Nanobody edits against a bacterial thioesterase

The starting design was a 122-residue nanobody that rested against a bacterial thioesterase with its three CDR loops and one face of its framework. All structures here were computed, and computation rather than measurement decided whether an edit strengthened, weakened or maintained binding. Numbering runs sequentially along each chain and follows no antibody scheme.

Target: MHKTVQSGKELNYSSTFHFPVQIYYEDTDFSGVVYHPNFLKYFERAREHVIGAKTLARLWDEQGLGFAVYRSDMLCHDGVEFADIIDIRTRFYFESKYRTVWHQEIWRPNAKKPAVTANIEMVCMNKARQLTPMSADLLAHLSQSFAESHQSVSSL

Starting design: QVQLQESGGGLVQAGGSLRLSCTTSGFGVITDVNSWFRQAPGEEREFVGAITEDDSTTYYADSVKGRFTISRDNAKNTFYLQMNSLKTEDTAVYYCAALAEDIETGKLRRYWGQGTQVTVSS

A model of the two together, with the target as the first chain:
Amino acid sequence: MHKTVQSGKELNYSSTFHFPVQIYYEDTDFSGVVYHPNFLKYFERAREHVIGAKTLARLWDEQGLGFAVYRSDMLCHDGVEFADIIDIRTRFYFESKYRTVWHQEIWRPNAKKPAVTANIEMVCMNKARQLTPMSADLLAHLSQSFAESHQSVSSL
Amino acid sequence: QVQLQESGGGLVQAGGSLRLSCTTSGFGVITDVNSWFRQAPGEEREFVGAITEDDSTTYYADSVKGRFTISRDNAKNTFYLQMNSLKTEDTAVYYCAALAEDIETGKLRRYWGQGTQVTVSS
Repeated sequence: MHKTVQSGKELNYSSTFHFPVQIYYEDTDFSGVVYHPNFLKYFERAREHVIGAKTLARLWDEQGLGFAVYRSDMLCHDGVEFADIIDIRTRFYFESKYRTVWHQEIWRPNAKKPAVTANIEMVCMNKARQLTPMSADLLAHLSQSFAESHQSVSSL
Repeated sequence: QVQLQESGGGLVQAGGSLRLSCTTSGFGVITDVNSWFRQAPGEEREFVGAITEDDSTTYYADSVKGRFTISRDNAKNTFYLQMNSLKTEDTAVYYCAALAEDIETGKLRRYWGQGTQVTVSS
């Protein structure tokens, strides 16, 4: 029987967020299948949806804080095709004050399993491109993502 | 390990007030963010509000802004949710939570209390 040390990370995950993406010709190669680097763009847009684009701008302008991708591990299990409306499913956990780990999946309509899965490690950096801890303000902002329903937060 | 215990729940009439307390205990960690969540019967858990370690910043869900106030007393290892102008839709189990850094590993962990029932009658 396995101990729950690894499943403790399950309890540390945020809620799962959903972000729809429509696949157009520009997303595909000549075969009508999405060119795999585009999955990273969809994942990035989904993360920015969770954090909030205005919040990211404010953090940069007021606190000098930004996120950078440190590591991306992506598995392409299945193709995604022209005209699909895919669901980008996103959840994350705090690894440390410097690092968040984002588990992201791409789901095709009516699929029984994800077409693409990824684990993306994000680090917080200052304007001098040095690793820096997330501010308490940012930690509190991201903590609201641990609700099962998503509500507006008035302080940010 | 961090342990959280809520207290102060109960029955209150609409328009009334109630203060919840959350006492933290444990060693080897530093608490960075304290927060309150709630879950009504048959509903998903929702965010109520949060306070940062240095008490400089508070956050509130729109549904409670102006009525609820979070505060912290670090000397007592306790943080509070003051609930004023209570409405029947505030009826829920209220959970306190902490985001805390393990001093030895530097990893952040989220800890949850057991919950306390608040019932607002009309």

The binder's V33, T52 and Y59 lay along a target helix bearing A136, D137, L139 and A140. In CDR3, L99 touched target F94 and L139, L108 ran beside the target strand from F94 to S96, and R110 met target S143 and F146. The binder's D32 and E101 both formed salt bridges with target K97, while framework residues gripped the target's tail around F146 and E148.

In round 1, the variant D32L with T57K showed a predicted gain in affinity. In CDR1, leucine traded the salt bridge with target K97 for packing against K97 and L139, plausibly a good fit between a lysine's hydrocarbon stem and another leucine. In CDR2, T57 had grazed target D137, and K57 found no steady partner. The pose shifted, and neither edit could be credited alone. Both were carried forward.

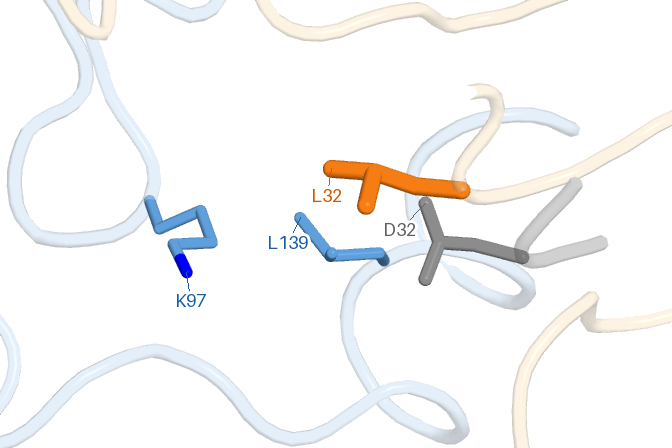
D32L beside target K97 and L139, with the old side chain gray, the new one orange and target residues blue. The close-ups each come from a single predicted structure, whose polar contacts are dashed; only those that persist from model to model count as bonds in the text.

For G106Q and L108G in round 2, the predicted binding outlook was strongly negative relative to the best design so far. Glycine at 108 kept the backbone hydrogen bond to target E95 but lost the leucine's packing on F94, S96 and K97. Position 106 remained peripheral, so the missing leucine was the likelier cause.

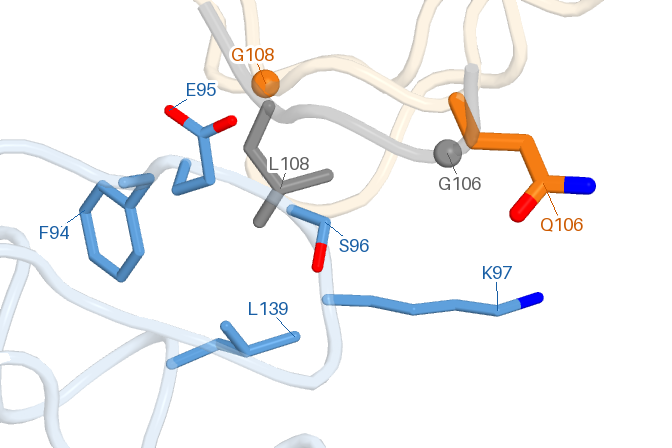
L108G and G106Q near target F94, E95, S96 and K97.

The expected effect on affinity of round 3's L32F, Y59E and G106R was highly detrimental. Y59 had packed on target D137 and A140 and hydrogen-bonded to D137. Glutamate bonded instead to target Q144 and the H141 backbone, perhaps repelled by the aspartate. F32 kept target L139 but lost K97, and R106 only brushed the strand.

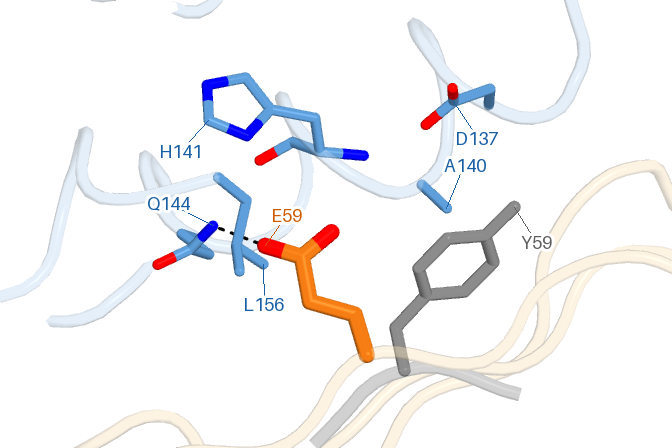
Y59E among target D137, A140, H141 and Q144.

Round 4 assessed T52E, L99W and K107R, and modelled binding was far weaker than that of the best design so far. T52 had rested on target A136 and L99 on target F94 and L139, while K107 hardly reached target E95. No reliable pose emerged, so a misplaced charge at 52 or crowding at 99 could only be conjectured.

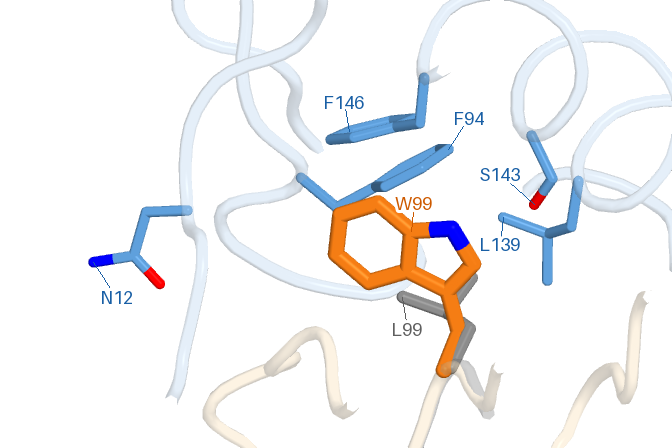
L99W laid onto the earlier pose, near target F94, L139, S143 and F146.

Binding was evaluated in round 5 for V33I and Y59F, which were predicted to hurt it. I33 kept valine's contacts with target L139 and A140. F59 still packed on target D137 and A140 but lacked the hydroxyl that had bonded to D137. That suggested the bond was useful, although the larger isoleucine and a shifted pose may also have mattered.

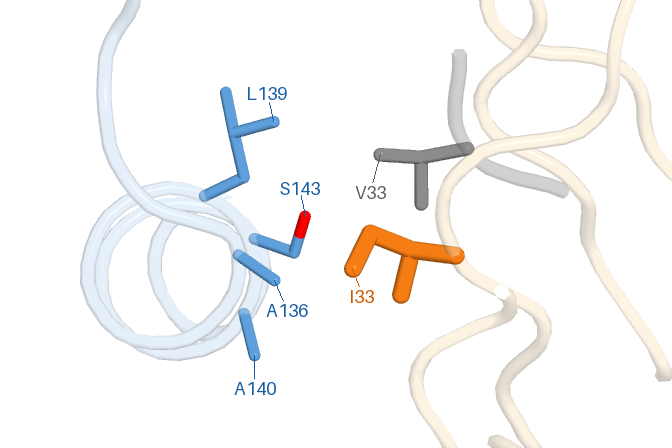
V33I facing target A136, L139, A140 and S143.

In round 6, the variant T52R with D54E showed a large computed loss in affinity. Both CDR2 positions had been near target A136, with T52 packed against it and D54 at the fringe. Arginine may have been too long for so close a contact, but the complex was too uncertain to tell.

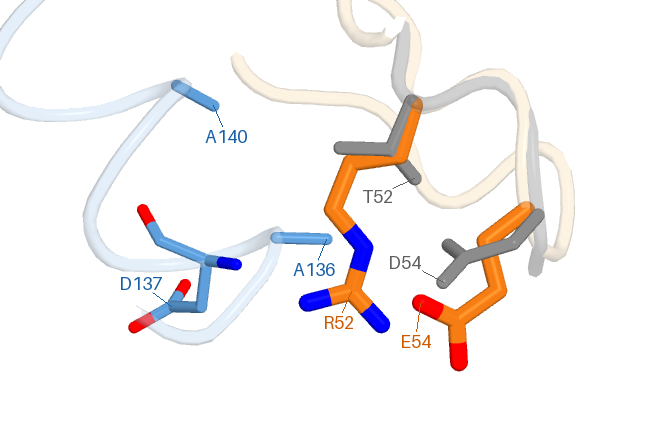
T52R and D54E laid onto the earlier pose, beside target A136, D137 and A140.

For V33Y, L108N and R110W in round 7, the modelled outlook for binding was very poor. Y33 held target L139 but lost A140. N108 replaced leucine's packing with hydrogen bonds to the target backbone at F94 and E95, and W110 stayed on target S143 and F146 without arginine's hydrogen bond. The binder shifted, and its new polar contacts, including a salt bridge from D54 to target K97, apparently could not repay the lost packing.

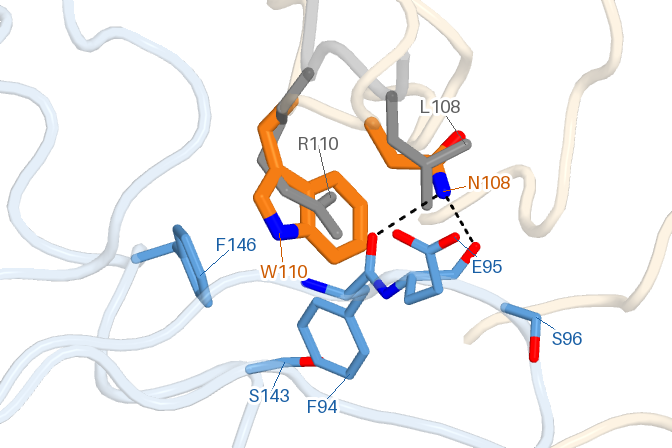
L108N and R110W near target F94, E95, S143 and F146, with the old binder laid onto the new pose.

The effect of round 8's D54L and E101Y on predicted affinity was severely detrimental. D54 had scarcely touched the target, whereas E101 had both packed on target K97 and paired with its charge. Tyrosine cannot supply that salt bridge, a plausible explanation, though the variant had no dependable pose.

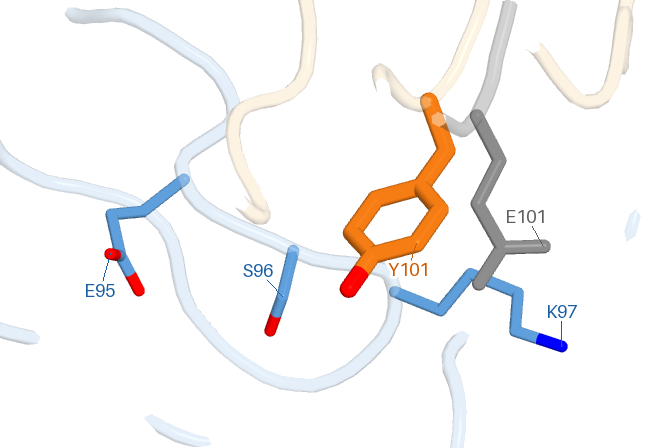
E101Y laid onto the earlier pose, beside target E95, S96 and K97.

Round 9 assessed V33W and K107N, and binding was expected to be much weaker than that of the best design so far. The binder could not be placed with confidence. Since K107 had been marginal and V33 sat directly on target L139 and A140, tryptophan's bulk was the more natural suspect.

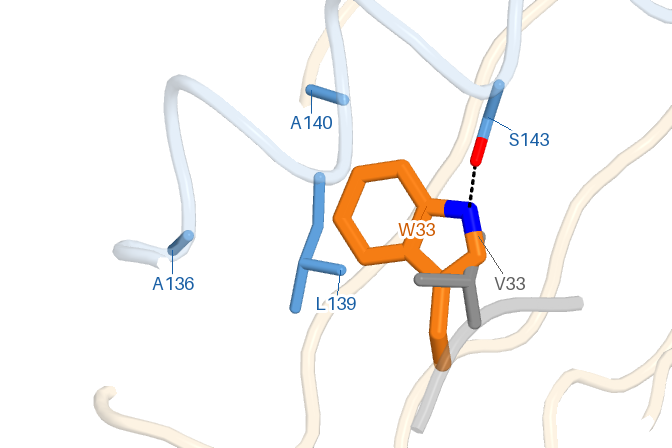
V33W with target A136, L139, A140 and S143.

Binding was evaluated in round 10 for L32G, L99Y and R110H, which hurt it in the prediction. Glycine gave up the packing on target K97 and L139. Y99 retained leucine's contacts and added hydrogen bonds to target S143 and the L139 backbone, while H110 kept arginine's packing but lost its bond to target S143. The pose moved, separating E101 from target K97 and breaking L108's backbone bond to target E95. These losses seemingly outweighed the new bonds.

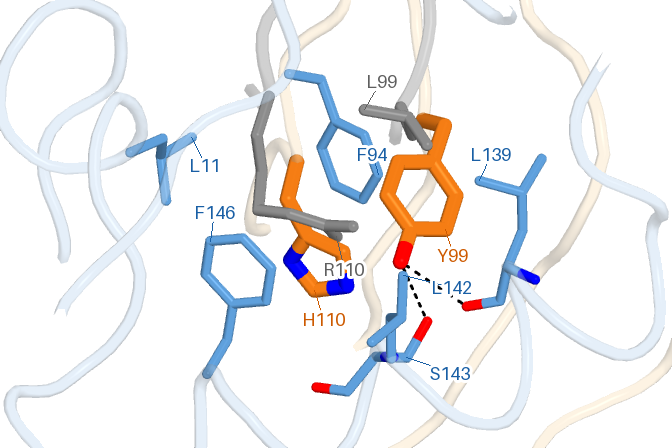
L99Y and R110H among target F94, L139, S143 and F146.

In round 11, the variant carrying L99H, E101Y and Y111V showed a steep fall in predicted affinity. Y111 had made no steady contact, but the other edits put a polar ring where leucine had met target F94 and L139 and removed the charge facing target K97. Either could have been costly, and no trustworthy pose was available to inspect.

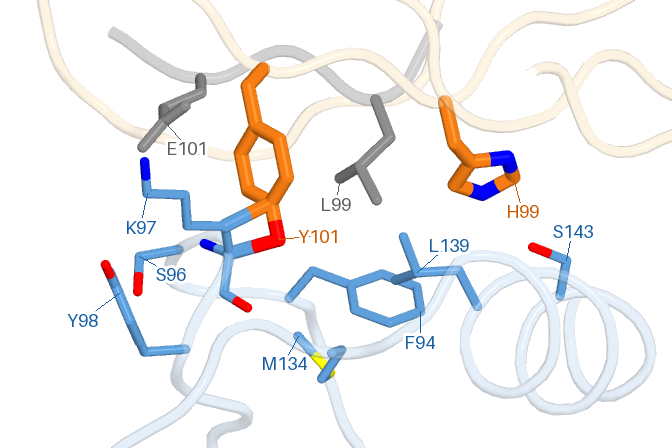
L99H and E101Y near target F94, K97 and L139.

For V33I, T52I and D54E in round 12, the computed binding outlook was sharply negative. I33 kept valine's partners, I52 reached target A140 as well as A136, and E54 had no lasting contact. However, the binder's L32 and L99 both lost target L139. Extra bulk against the helix may have held them away from it.

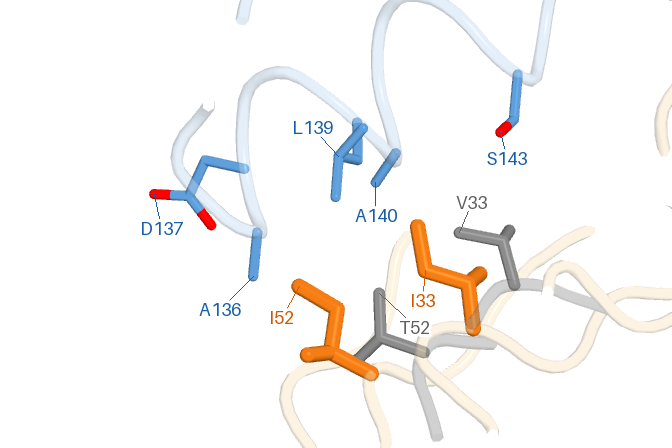
V33I and T52I along target A136, L139 and A140.

The expected effect of round 13's L99T, E101V and Y111L on affinity was very harmful. Position 111 again had no steady contact to lose. Threonine offered less hydrocarbon to target F94 and L139, and valine offered no charge to target K97, though without a credible pose these remained inferences.

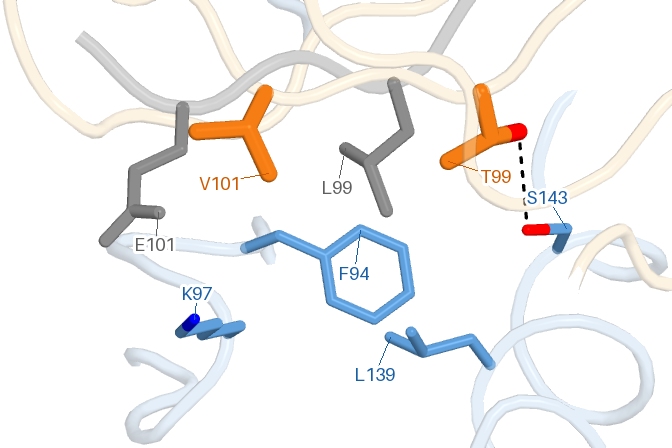
L99T and E101V with target F94, K97, L139 and S143.

Round 14 assessed V29I, E53W and R110M, and predicted binding was stronger than that of the best design so far. Methionine lost arginine's contacts with target S143 but kept F146, whose aromatic ring suits a flexible, nonpolar partner. Positions 29 in CDR1 and 53 in CDR2 had no steady target contact before or after, so the contacts did not settle the source of the gain. All three edits were carried forward.

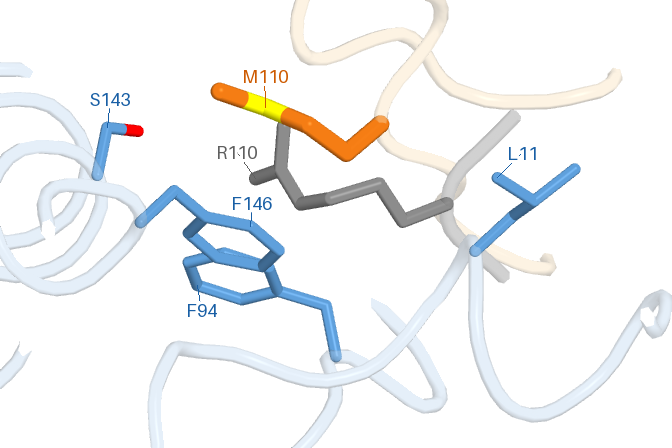
R110M near target L11, F94, S143 and F146.

Binding was evaluated in round 15 for V33M and Y59N, which were predicted to damage it badly. M33 extended its reach to target S143, but the short asparagine lost tyrosine's hold on target D137 and only skimmed A140 and Q144. The pose shifted, and L32 came off target L139, consistent with too much bulk at 33, too little at 59, or both.

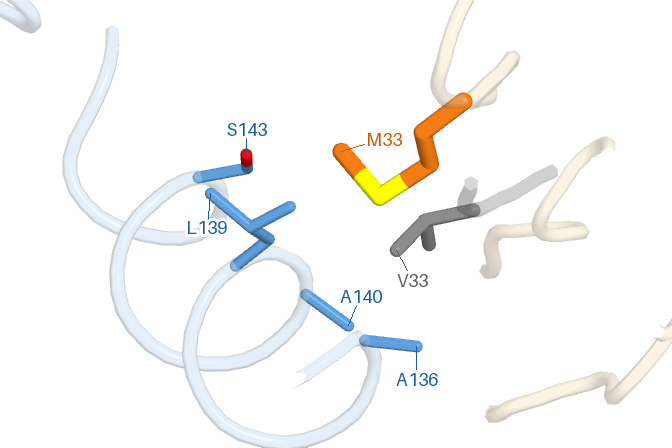
V33M beside target A136, L139, A140 and S143.

In round 16, the variant with V33W, T52Y and E101I showed a major loss in modelled affinity. Two small residues on the target helix became large aromatics, and the acid paired with target K97 disappeared. Crowding and lost charge pairing were both plausible, but the binder's placement was unresolved.

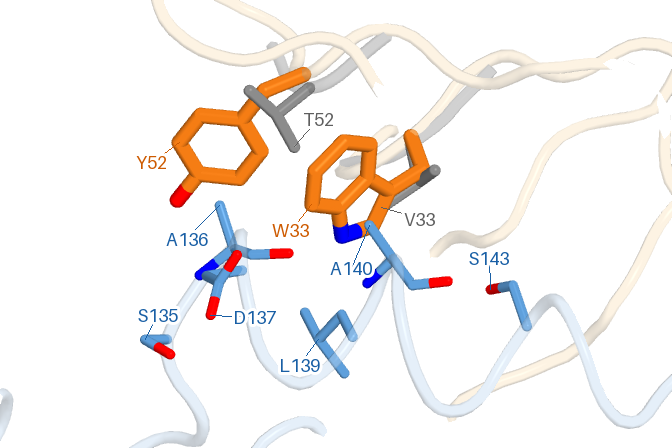
V33W and T52Y laid onto the earlier pose, near target A136, L139 and A140.

For L32I and R109N in round 17, the predicted binding outlook was about neutral. Isoleucine kept leucine's contact with target L139 and added A136, while position 109 stayed at the edge, near target N12. The binder's L108 gained packing on target L139 but lost its backbone bond to E95, so small changes may have cancelled. Neither edit was kept.

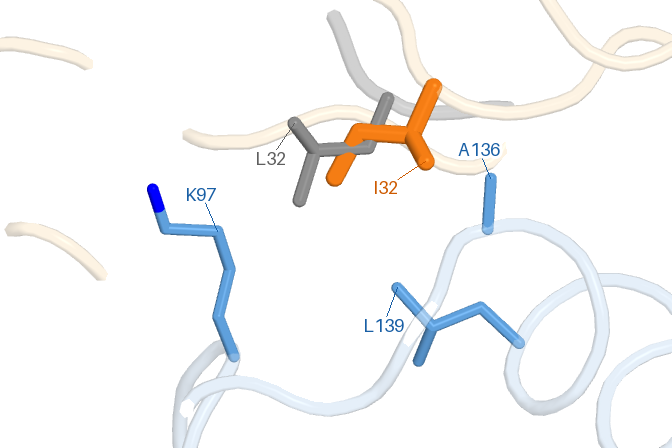
L32I with target K97, A136 and L139.

The computed effect on affinity of round 18's N34G and G106E was beneficial. Position 34 had no steady target contact in either form, and E106, like the glycine, only grazed target E95, S96 and K97. Elsewhere, M110 gained packing on target S143. Attraction to target K97 or subtle loop adjustment was possible, but direct contacts did not explain the gain. Both edits were kept.

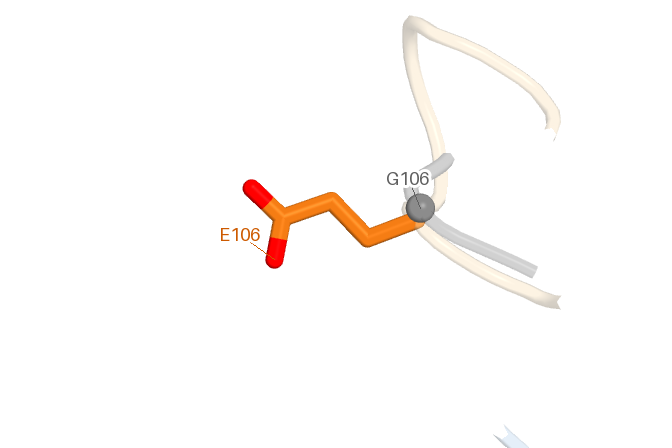
G106E, with no target residue close enough to be drawn.

The best design overall came from round 18 and carried V29I, D32L, N34G, E53W, T57K, G106E and R110M. It was predicted to bind far better than the start, with a confidently modelled interface in which K57 now formed a salt bridge with target D137.

Final design: QVQLQESGGGLVQAGGSLRLSCTTSGFGIITLVGSWFRQAPGEEREFVGAITWDDSKTYYADSVKGRFTISRDNAKNTFYLQMNSLKTEDTAVYYCAALAEDIETEKLRMYWGQGTQVTVSS

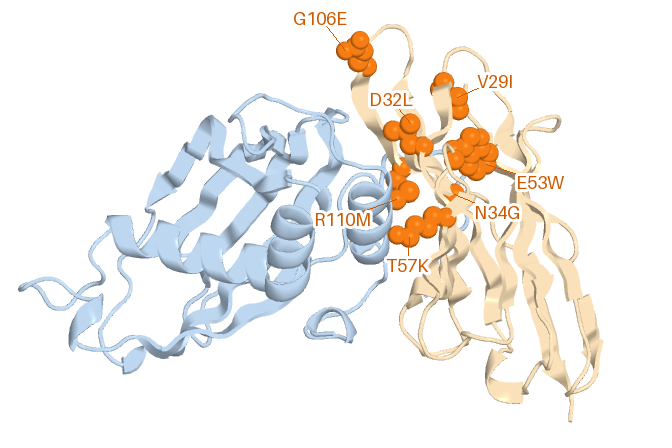
The whole final complex, with the target pale blue, the binder pale orange and side chains that differ from the start as orange spheres.

The predictions favored medium-sized nonpolar side chains over target F94, L139 and the stem of K97: leucine or isoleucine at binder position 32, and leucines at 99 and 108. Against the target helix they favored small V33 and T52, with Y59 providing both a ring and a hydroxyl. Target F146 was covered by the binder's M110, F37 and W112. Complementary charges bordered this packing, pairing binder E101 with target K97, K57 with target D137 and R45 with target E148.

The predictions disfavored every variant that enlarged binder position 33 or 52, or replaced Y59, L99, E101 or L108, even when new hydrogen bonds appeared. Because edits always came in groups, these preferences were inferred from combinations, and none was established for one position alone.